# A nanobody against the helical face of an SCP2 domain

A leucine near the C-terminus of the target, an SCP2 domain-containing protein from Pseudomonadota, lay where all three CDR loops of a starting nanobody converged. All structures and effects on binding described here were computed, and none was measured.

Target sequence: MIEKLPELVNNNEALIRRGRWLNDVFLVEVGEIQYLVHVAAGRVECVETGPFVMPSWTFAIRGSEATWTRFWQSVPAPGDNDLFALRKTGEMTIEGNLKPFMANLIYVKEVLAMPRLLDDKT

Starting nanobody: EVQLLESGGGEVQPGGSLRLSCAASGFTFSDYYLSWYRQAPGKQREWVSTILDNGFTLYAESVKGRFTISRDNAKNTLYLQMSSLRAEDTAVYYCARITYLYDLDDLYFDKVWGQGTLVTVKP

Folding the sequences together gives this model.
Amino acid sequence: MIEKLPELVNNNEALIRRGRWLNDVFLVEVGEIQYLVHVAAGRVECVETGPFVMPSWTFAIRGSEATWTRFWQSVPAPGDNDLFALRKTGEMTIEGNLKPFMANLIYVKEVLAMPRLLDDKT
Amino acid sequence: EVQLLESGGGEVQPGGSLRLSCAASGFTFSDYYLSWYRQAPGKQREWVSTILDNGFTLYAESVKGRFTISRDNAKNTLYLQMSSLRAEDTAVYYCARITYLYDLDDLYFDKVWGQGTLVTVKP
């Protein structure tokens, strides 16, 4: 669950260090629910849950609930594990200011994969 | 070779308490994240709680404040102390060893499951 990201990320010192240059708010959309993820020097300070009116974010990653369910399996199938593969098929969108996203790509991928720890709905 | 053996399940009245144990062997216990999951009849397996190798704990909202996960690395044993039990807590409880893996800039969690122990909370 995206709501648990502060606990999942902030107890992983290697992950925090990998994101130490990211200081931004990014949006994650899971079906109809939006989340704002606040990052300060690689720590996830908080996660706000929508609905929002005109939220401010640097970049956004959007997908259906079904798409995120496949991505968050403990060991996702090839293609379901990769944001760019899902973007290529039109199952996810990545939008906004992509410079900080691409500069911190490994960090963002790892942060978004952390919920794989919690859930096994197979 | 890797083995996880749950015990401590049984029947209990609503509001009662149980302590589950998971005895582990075949790996370096202290190096791993450990979790409890449960599966109620006719439902999908759901996450209950995780304890990290550094001792930090995480709980599903439905059990927070009622269940306590702990580990004894000297005894290679994971515990779940359950209190204020409700009918909806009736399930088979599984422990899991969690492996945190990197592969080609990807992160995932491989899981090894125990056999499970049944907890029945009487109506």

Numbering runs sequentially along each chain and follows no antibody scheme. The leucine, target L117, was surrounded by binder Y33, T50, I98 and F109. CDR2 faced the target's N-terminal helix, while CDR3 covered the helix bearing target E110 and M114. Each design was compared with the best so far, called the reference, which was initially the starting nanobody.

## CDR3 along the C-terminal helix

Y102D replaced a tyrosine that lay against target E110 and hydrogen-bonded to it and to target R18. Predicted affinity fell, and the tyrosine stayed. The variant could not be placed reliably, but a short carboxylate would plausibly lose the ring's packing and repel the glutamate.

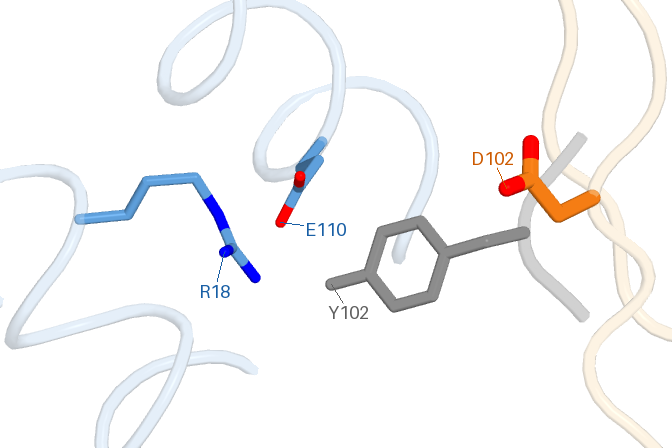
Y102D is overlaid on the reference pose, with the old side chain gray, the new one orange, and target R18 and E110 blue. In every panel, a dashed line is a polar contact in that particular model; the text goes by what most predictions agree on, which may be fewer bonds.

K111S shortened a lysine that donated hydrogen bonds to target S74 and the backbone of target D119. The substitution was expected to reduce affinity and was dropped. No dependable pose emerged; serine was probably too short to reach those partners.

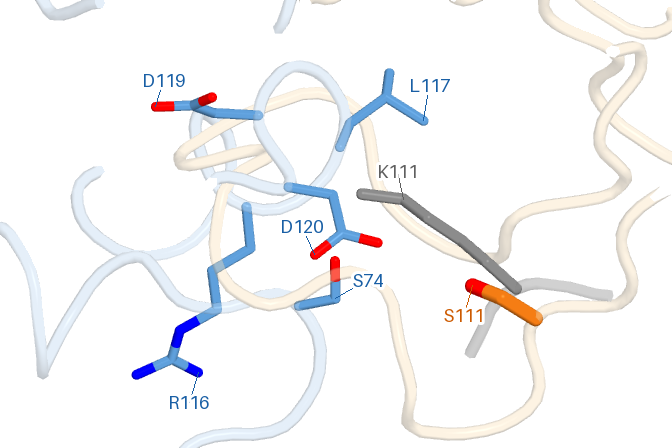
K111S is superimposed on the reference pose near target S74 and D119.

F109T removed a ring resting on target M114, R116 and L117, at a position whose backbone paired with that of target S74. Predicted affinity declined, so phenylalanine remained. The new geometry was uncertain, although threonine seemed unlikely to cover so broad a nonpolar patch.

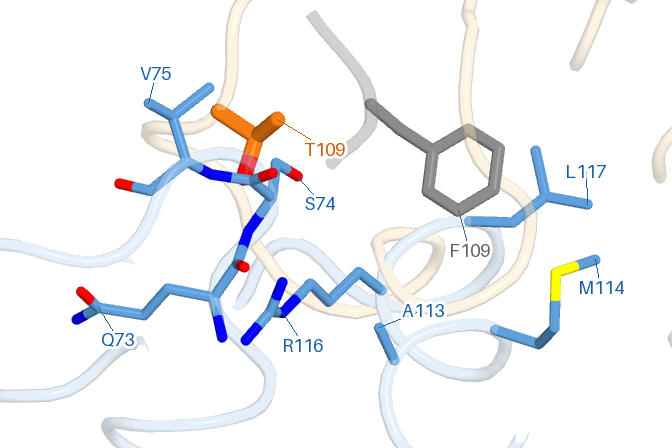
F109T is laid onto the reference pose among target S74, M114, R116 and L117.

## CDR2 and CDR3 across the two helices

F56G/D103Y changed a CDR2 phenylalanine touching target E7 and N11, and a CDR3 aspartate with no persistent contact. Predicted affinity rose, making this design the reference. G56 only grazed target N11, but binder W47, L52 and L58 gained packing against target L8, N12 and N11, respectively, while some other contacts lapsed. Removing the ring may have let CDR2 settle differently, though neither substitution was tested alone.

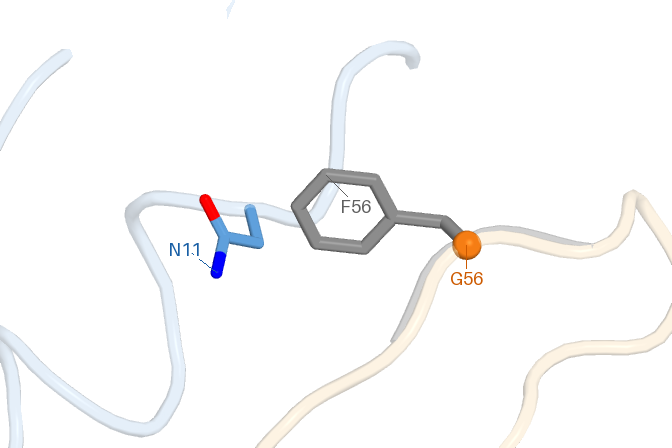
F56G appears beside target N11, with the earlier binder laid onto the new pose.

L58Y/F109W enlarged both the leucine against target N11 and the ring on target M114, R116 and L117. The pair was expected to reduce affinity greatly and was discarded. The complex could not be modelled with confidence. Crowding at either position was a possible cause.

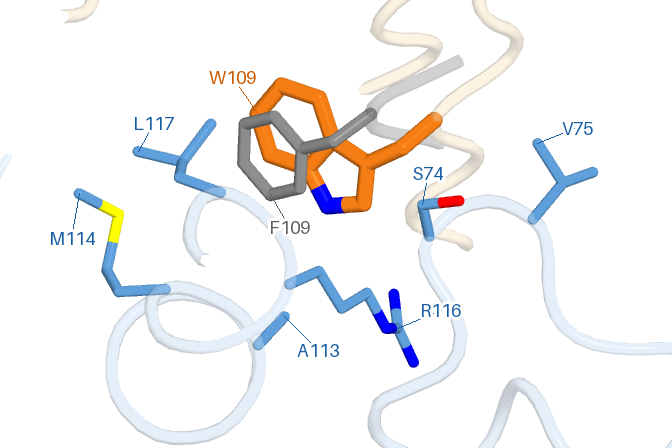
F109W is shown with target A113, M114, R116 and L117.

Y100K/F109H altered that same ring, along with a tyrosine hydrogen-bonded to target E110. Predicted affinity fell steeply, and the reference stood. No trustworthy contacts could be assigned. Histidine may have been too polar for the patch around target M114, but the lysine could also have contributed.

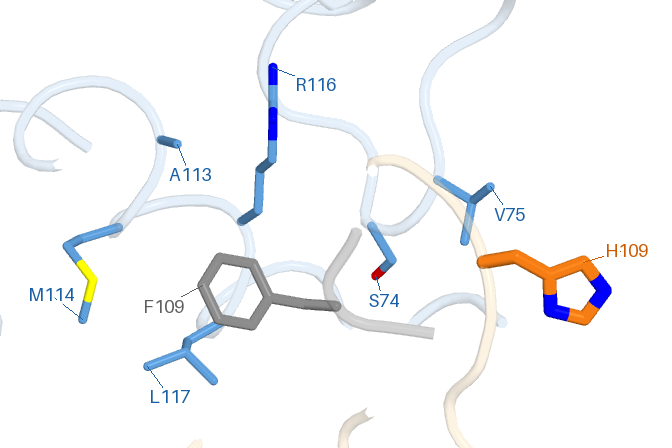
F109H is overlaid on the reference pose beside target M114, R116 and L117.

L52F put an aromatic ring in place of a CDR2 leucine that touched target N12. Predicted affinity rose sharply, and the substitution was kept. The pose shifted: F52 lay against target L8 and N11, binder N54 hydrogen-bonded to target N11, and binder Y33 regained target L117. The broad ring probably fitted the N-terminal helix better and helped seat its neighbours.

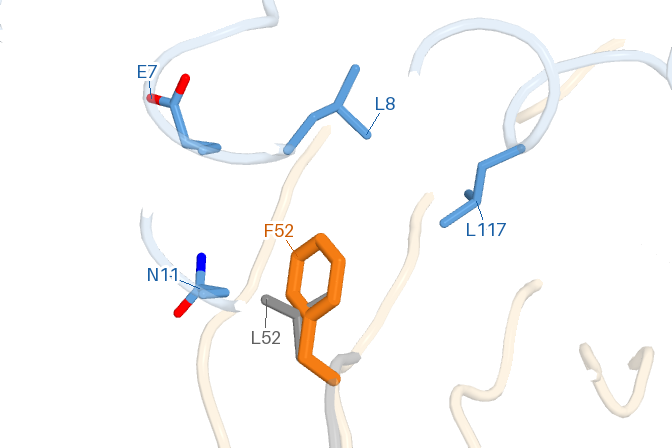
L52F is shown near target E7, L8 and N11, with the earlier binder laid onto the new pose.

Y108R exchanged a CDR3 tyrosine resting on target V75. It was expected to enhance affinity and joined the reference. Arginine touched the same valine, as its aliphatic stem allows, so the contacts did not explain the gain.

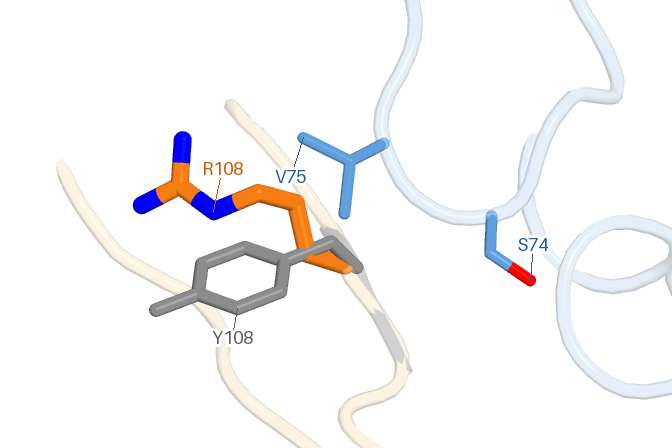
Y108R is drawn with target S74 and V75.

L58V/T99S trimmed a leucine now lying against target K4, E7 and L8, and a threonine without a regular target partner. Predicted affinity increased, and both substitutions were carried forward. V58 retained target K4 and E7, while binder K111 lost its hydrogen bond to target S74. A smaller residue may have suited the shifted CDR2, although an indirect effect of S99 was also possible.

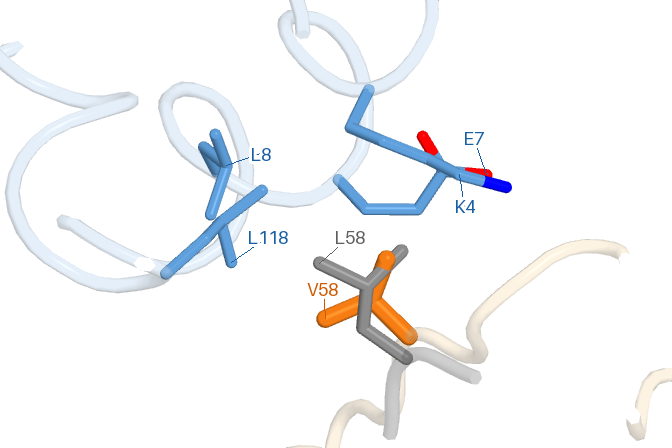
L58V is shown among target K4, E7, L8 and L118.

Y100E introduced an acid where tyrosine hydrogen-bonded to target E110 and leaned on target M114. Predicted affinity was essentially unchanged, and the reference kept its tyrosine. E100 hydrogen-bonded to target N12 and binder K111 recovered target S74, perhaps offsetting the packing lost on target A113 and M114.

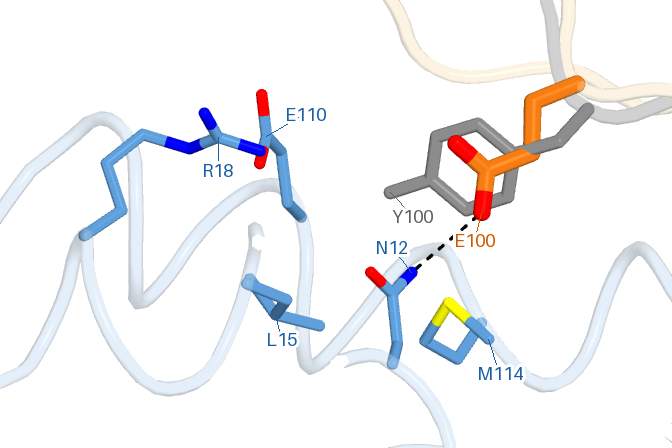
Y100E appears with target N12, R18, E110 and M114.

F52L/D53L replaced the ring spanning target E7, L8 and N11, and an aspartate that brushed target N11. A large fall in predicted affinity excluded this design. L52 held only target N11, and L53 found no lasting partner. Reduced coverage of the helix was the likely cause, consistent with L52F, though D53L may have added to the loss.

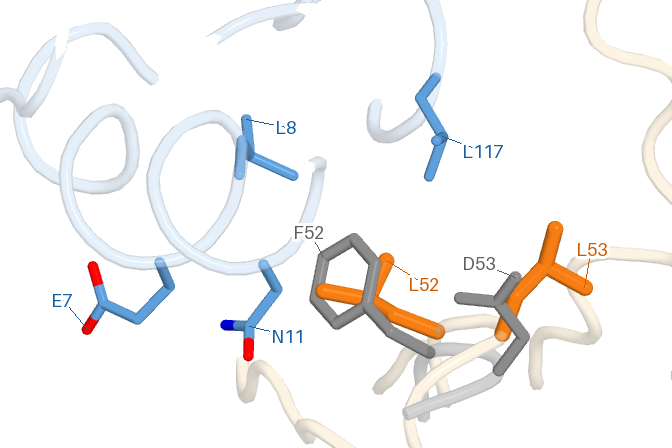
F52L/D53L is shown against target E7, L8, N11 and L117.

## The central leucine and its polar surroundings

Y33H changed the CDR1 tyrosine that flanked target L117. It was expected to reduce affinity and was not retained. H33 made no sustained contact, and binder Y37 lost target D119, although binder I98 gained packing on target L117. The smaller, polar ring was probably a poorer partner for leucine.

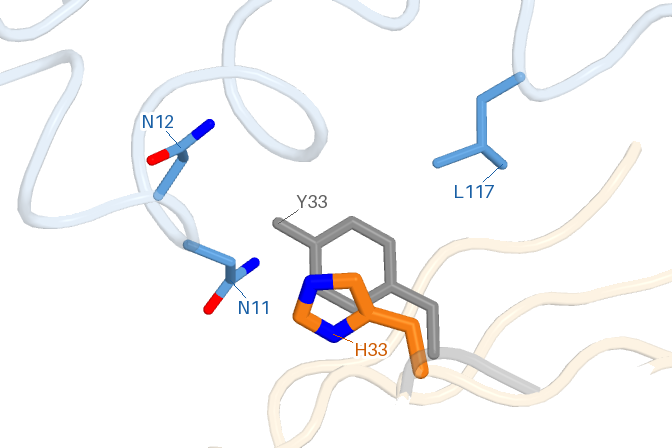
Y33H is drawn with target N11, N12 and L117.

D106L removed a carboxylate that formed a salt bridge with target R116 and a hydrogen bond with target N81. Predicted affinity held about level, leaving the reference as it was. Leucine lost both interactions but rested against target N81. The polar contacts may have been worth little more than the cost of desolvating them.

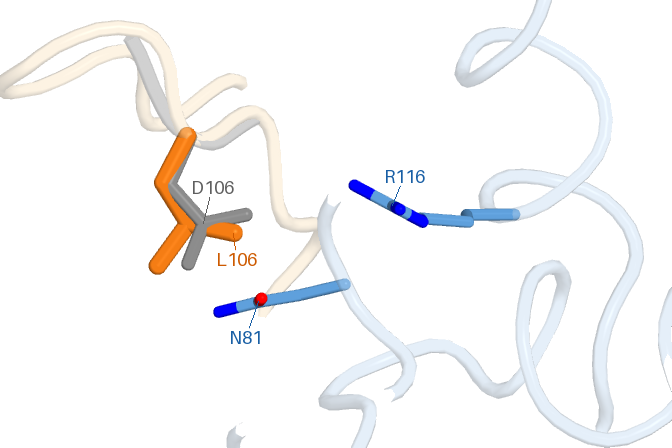
D106L is shown beside target N81 and R116.

K111S was tried in the current reference, where the lysine hydrogen-bonded to the backbone of target D119 and K121. Predicted affinity dropped sharply, and lysine was retained. The variant's placement was again unresolved. Both results suggested that the target's tail called for a long hydrogen-bond donor.

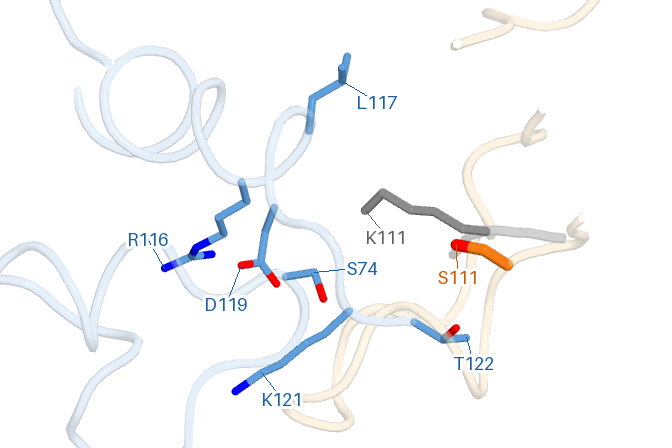
K111S is laid onto the reference pose near target S74, D119 and K121.

Y33I/Y102H replaced one tyrosine on target L117 and another on target I106 and E110. Little change in affinity was expected, and the pair was not adopted. I33 kept target L117, joined by binder F52 and I98, while H102 hydrogen-bonded to target E110. Each seemed to supply what Y33H or Y102D had lacked, although opposing effects could have cancelled.

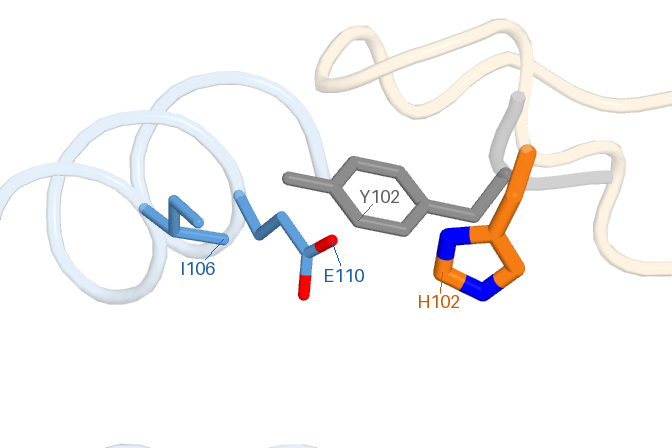
Y102H appears with target I106 and E110.

## The N-terminal helix and the C-terminal tail

F52H/R108W changed the phenylalanine on target E7, L8 and N11, and an arginine by now only skimming target S74 and V75. Predicted affinity fell markedly, and neither substitution was kept. H52 reached only target N11, while W108 lay on target V75. Lost nonpolar contact with the helix was a plausible cause, but the tryptophan's share was unknown.

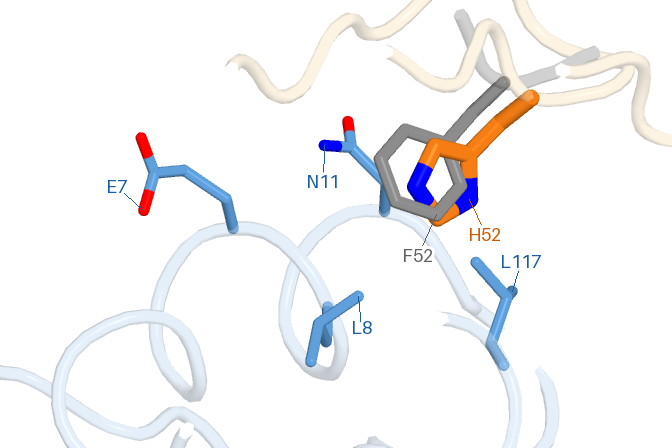
F52H is shown with target E7, L8, N11 and L117.

F52L/V58L restored the original leucines where phenylalanine covered target E7, L8 and N11 and valine met target K4 and E7. This design was expected to reduce affinity substantially and was set aside. L52 and L58 returned to target N12 and N11, respectively, and binder Y33 lost target L117. The contacts resembled those preceding L52F, suggesting that the ring supported the shifted pose.

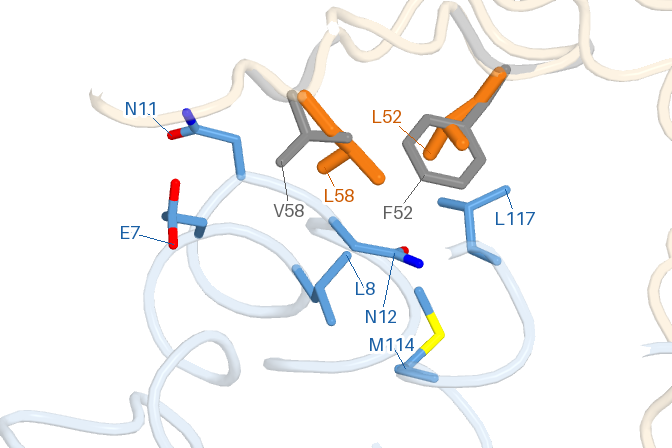
F52L/V58L is shown near target E7, L8, N11 and N12, with the earlier binder laid onto the new pose.

S35L/K111R enlarged a CDR1 serine in glancing contact with target L117 and the lysine bonded to the backbone of target D119 and K121. Predicted affinity fell far below that of the reference, which stood. No reliable arrangement was found. Leucine may have crowded the centre of the site, or arginine may have fitted the tail poorly; the two effects were not separated.

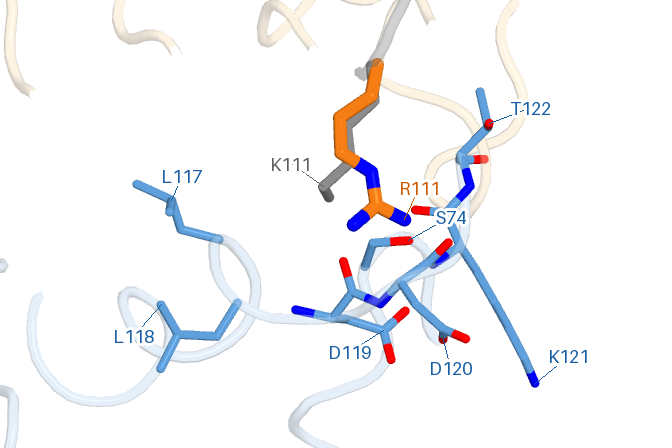
K111R is overlaid on the reference pose beside target S74, D119 and K121.

## The interface as a whole

The best design carried L52F/F56G/L58V/T99S/D103Y/Y108R. Its interface was modelled with confidence, and its predicted affinity was far above that of the starting nanobody.

Best design: EVQLLESGGGEVQPGGSLRLSCAASGFTFSDYYLSWYRQAPGKQREWVSTIFDNGGTVYAESVKGRFTISRDNAKNTLYLQMSSLRAEDTAVYYCARISYLYYLDDLRFDKVWGQGTLVTVKP

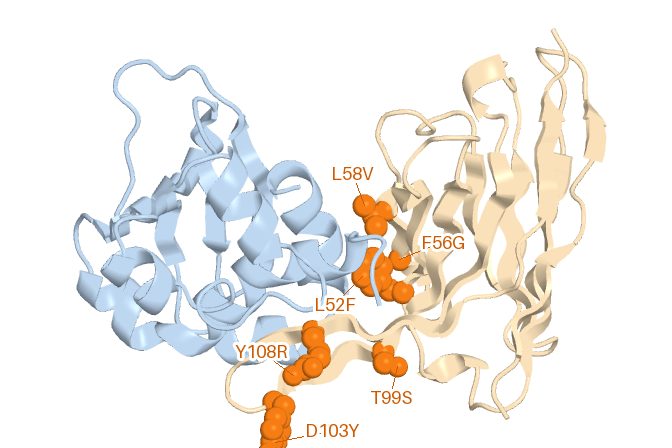
The whole complex is shown with the target pale blue, the binder pale orange, and side chains that differ from the start as orange spheres.

The predictions favored nonpolar coverage of both target helices. The clearest gain came from phenylalanine at binder position 52, spread across target E7, L8 and N11. Target L117 was best served by a side chain with ample nonpolar surface at binder position 33, either tyrosine or, in a paired design, isoleucine. Binder F109 covered target M114, R116 and L117, and every design replacing it lost predicted affinity, although only threonine was tested alone. Among polar contacts, the best supported was that of binder K111 with the backbone of the target's tail.

Arginine was favored at binder position 108, as were smaller residues at 56 and 58, each of the latter with an accompanying substitution. Binder positions 100 and 106 tolerated glutamate and leucine, respectively, despite their original hydrogen bonds. The predictions argued against leucine or histidine at binder position 52, histidine at 33, aspartate at 102, loss of the phenyl ring at 109 and a short side chain at 111.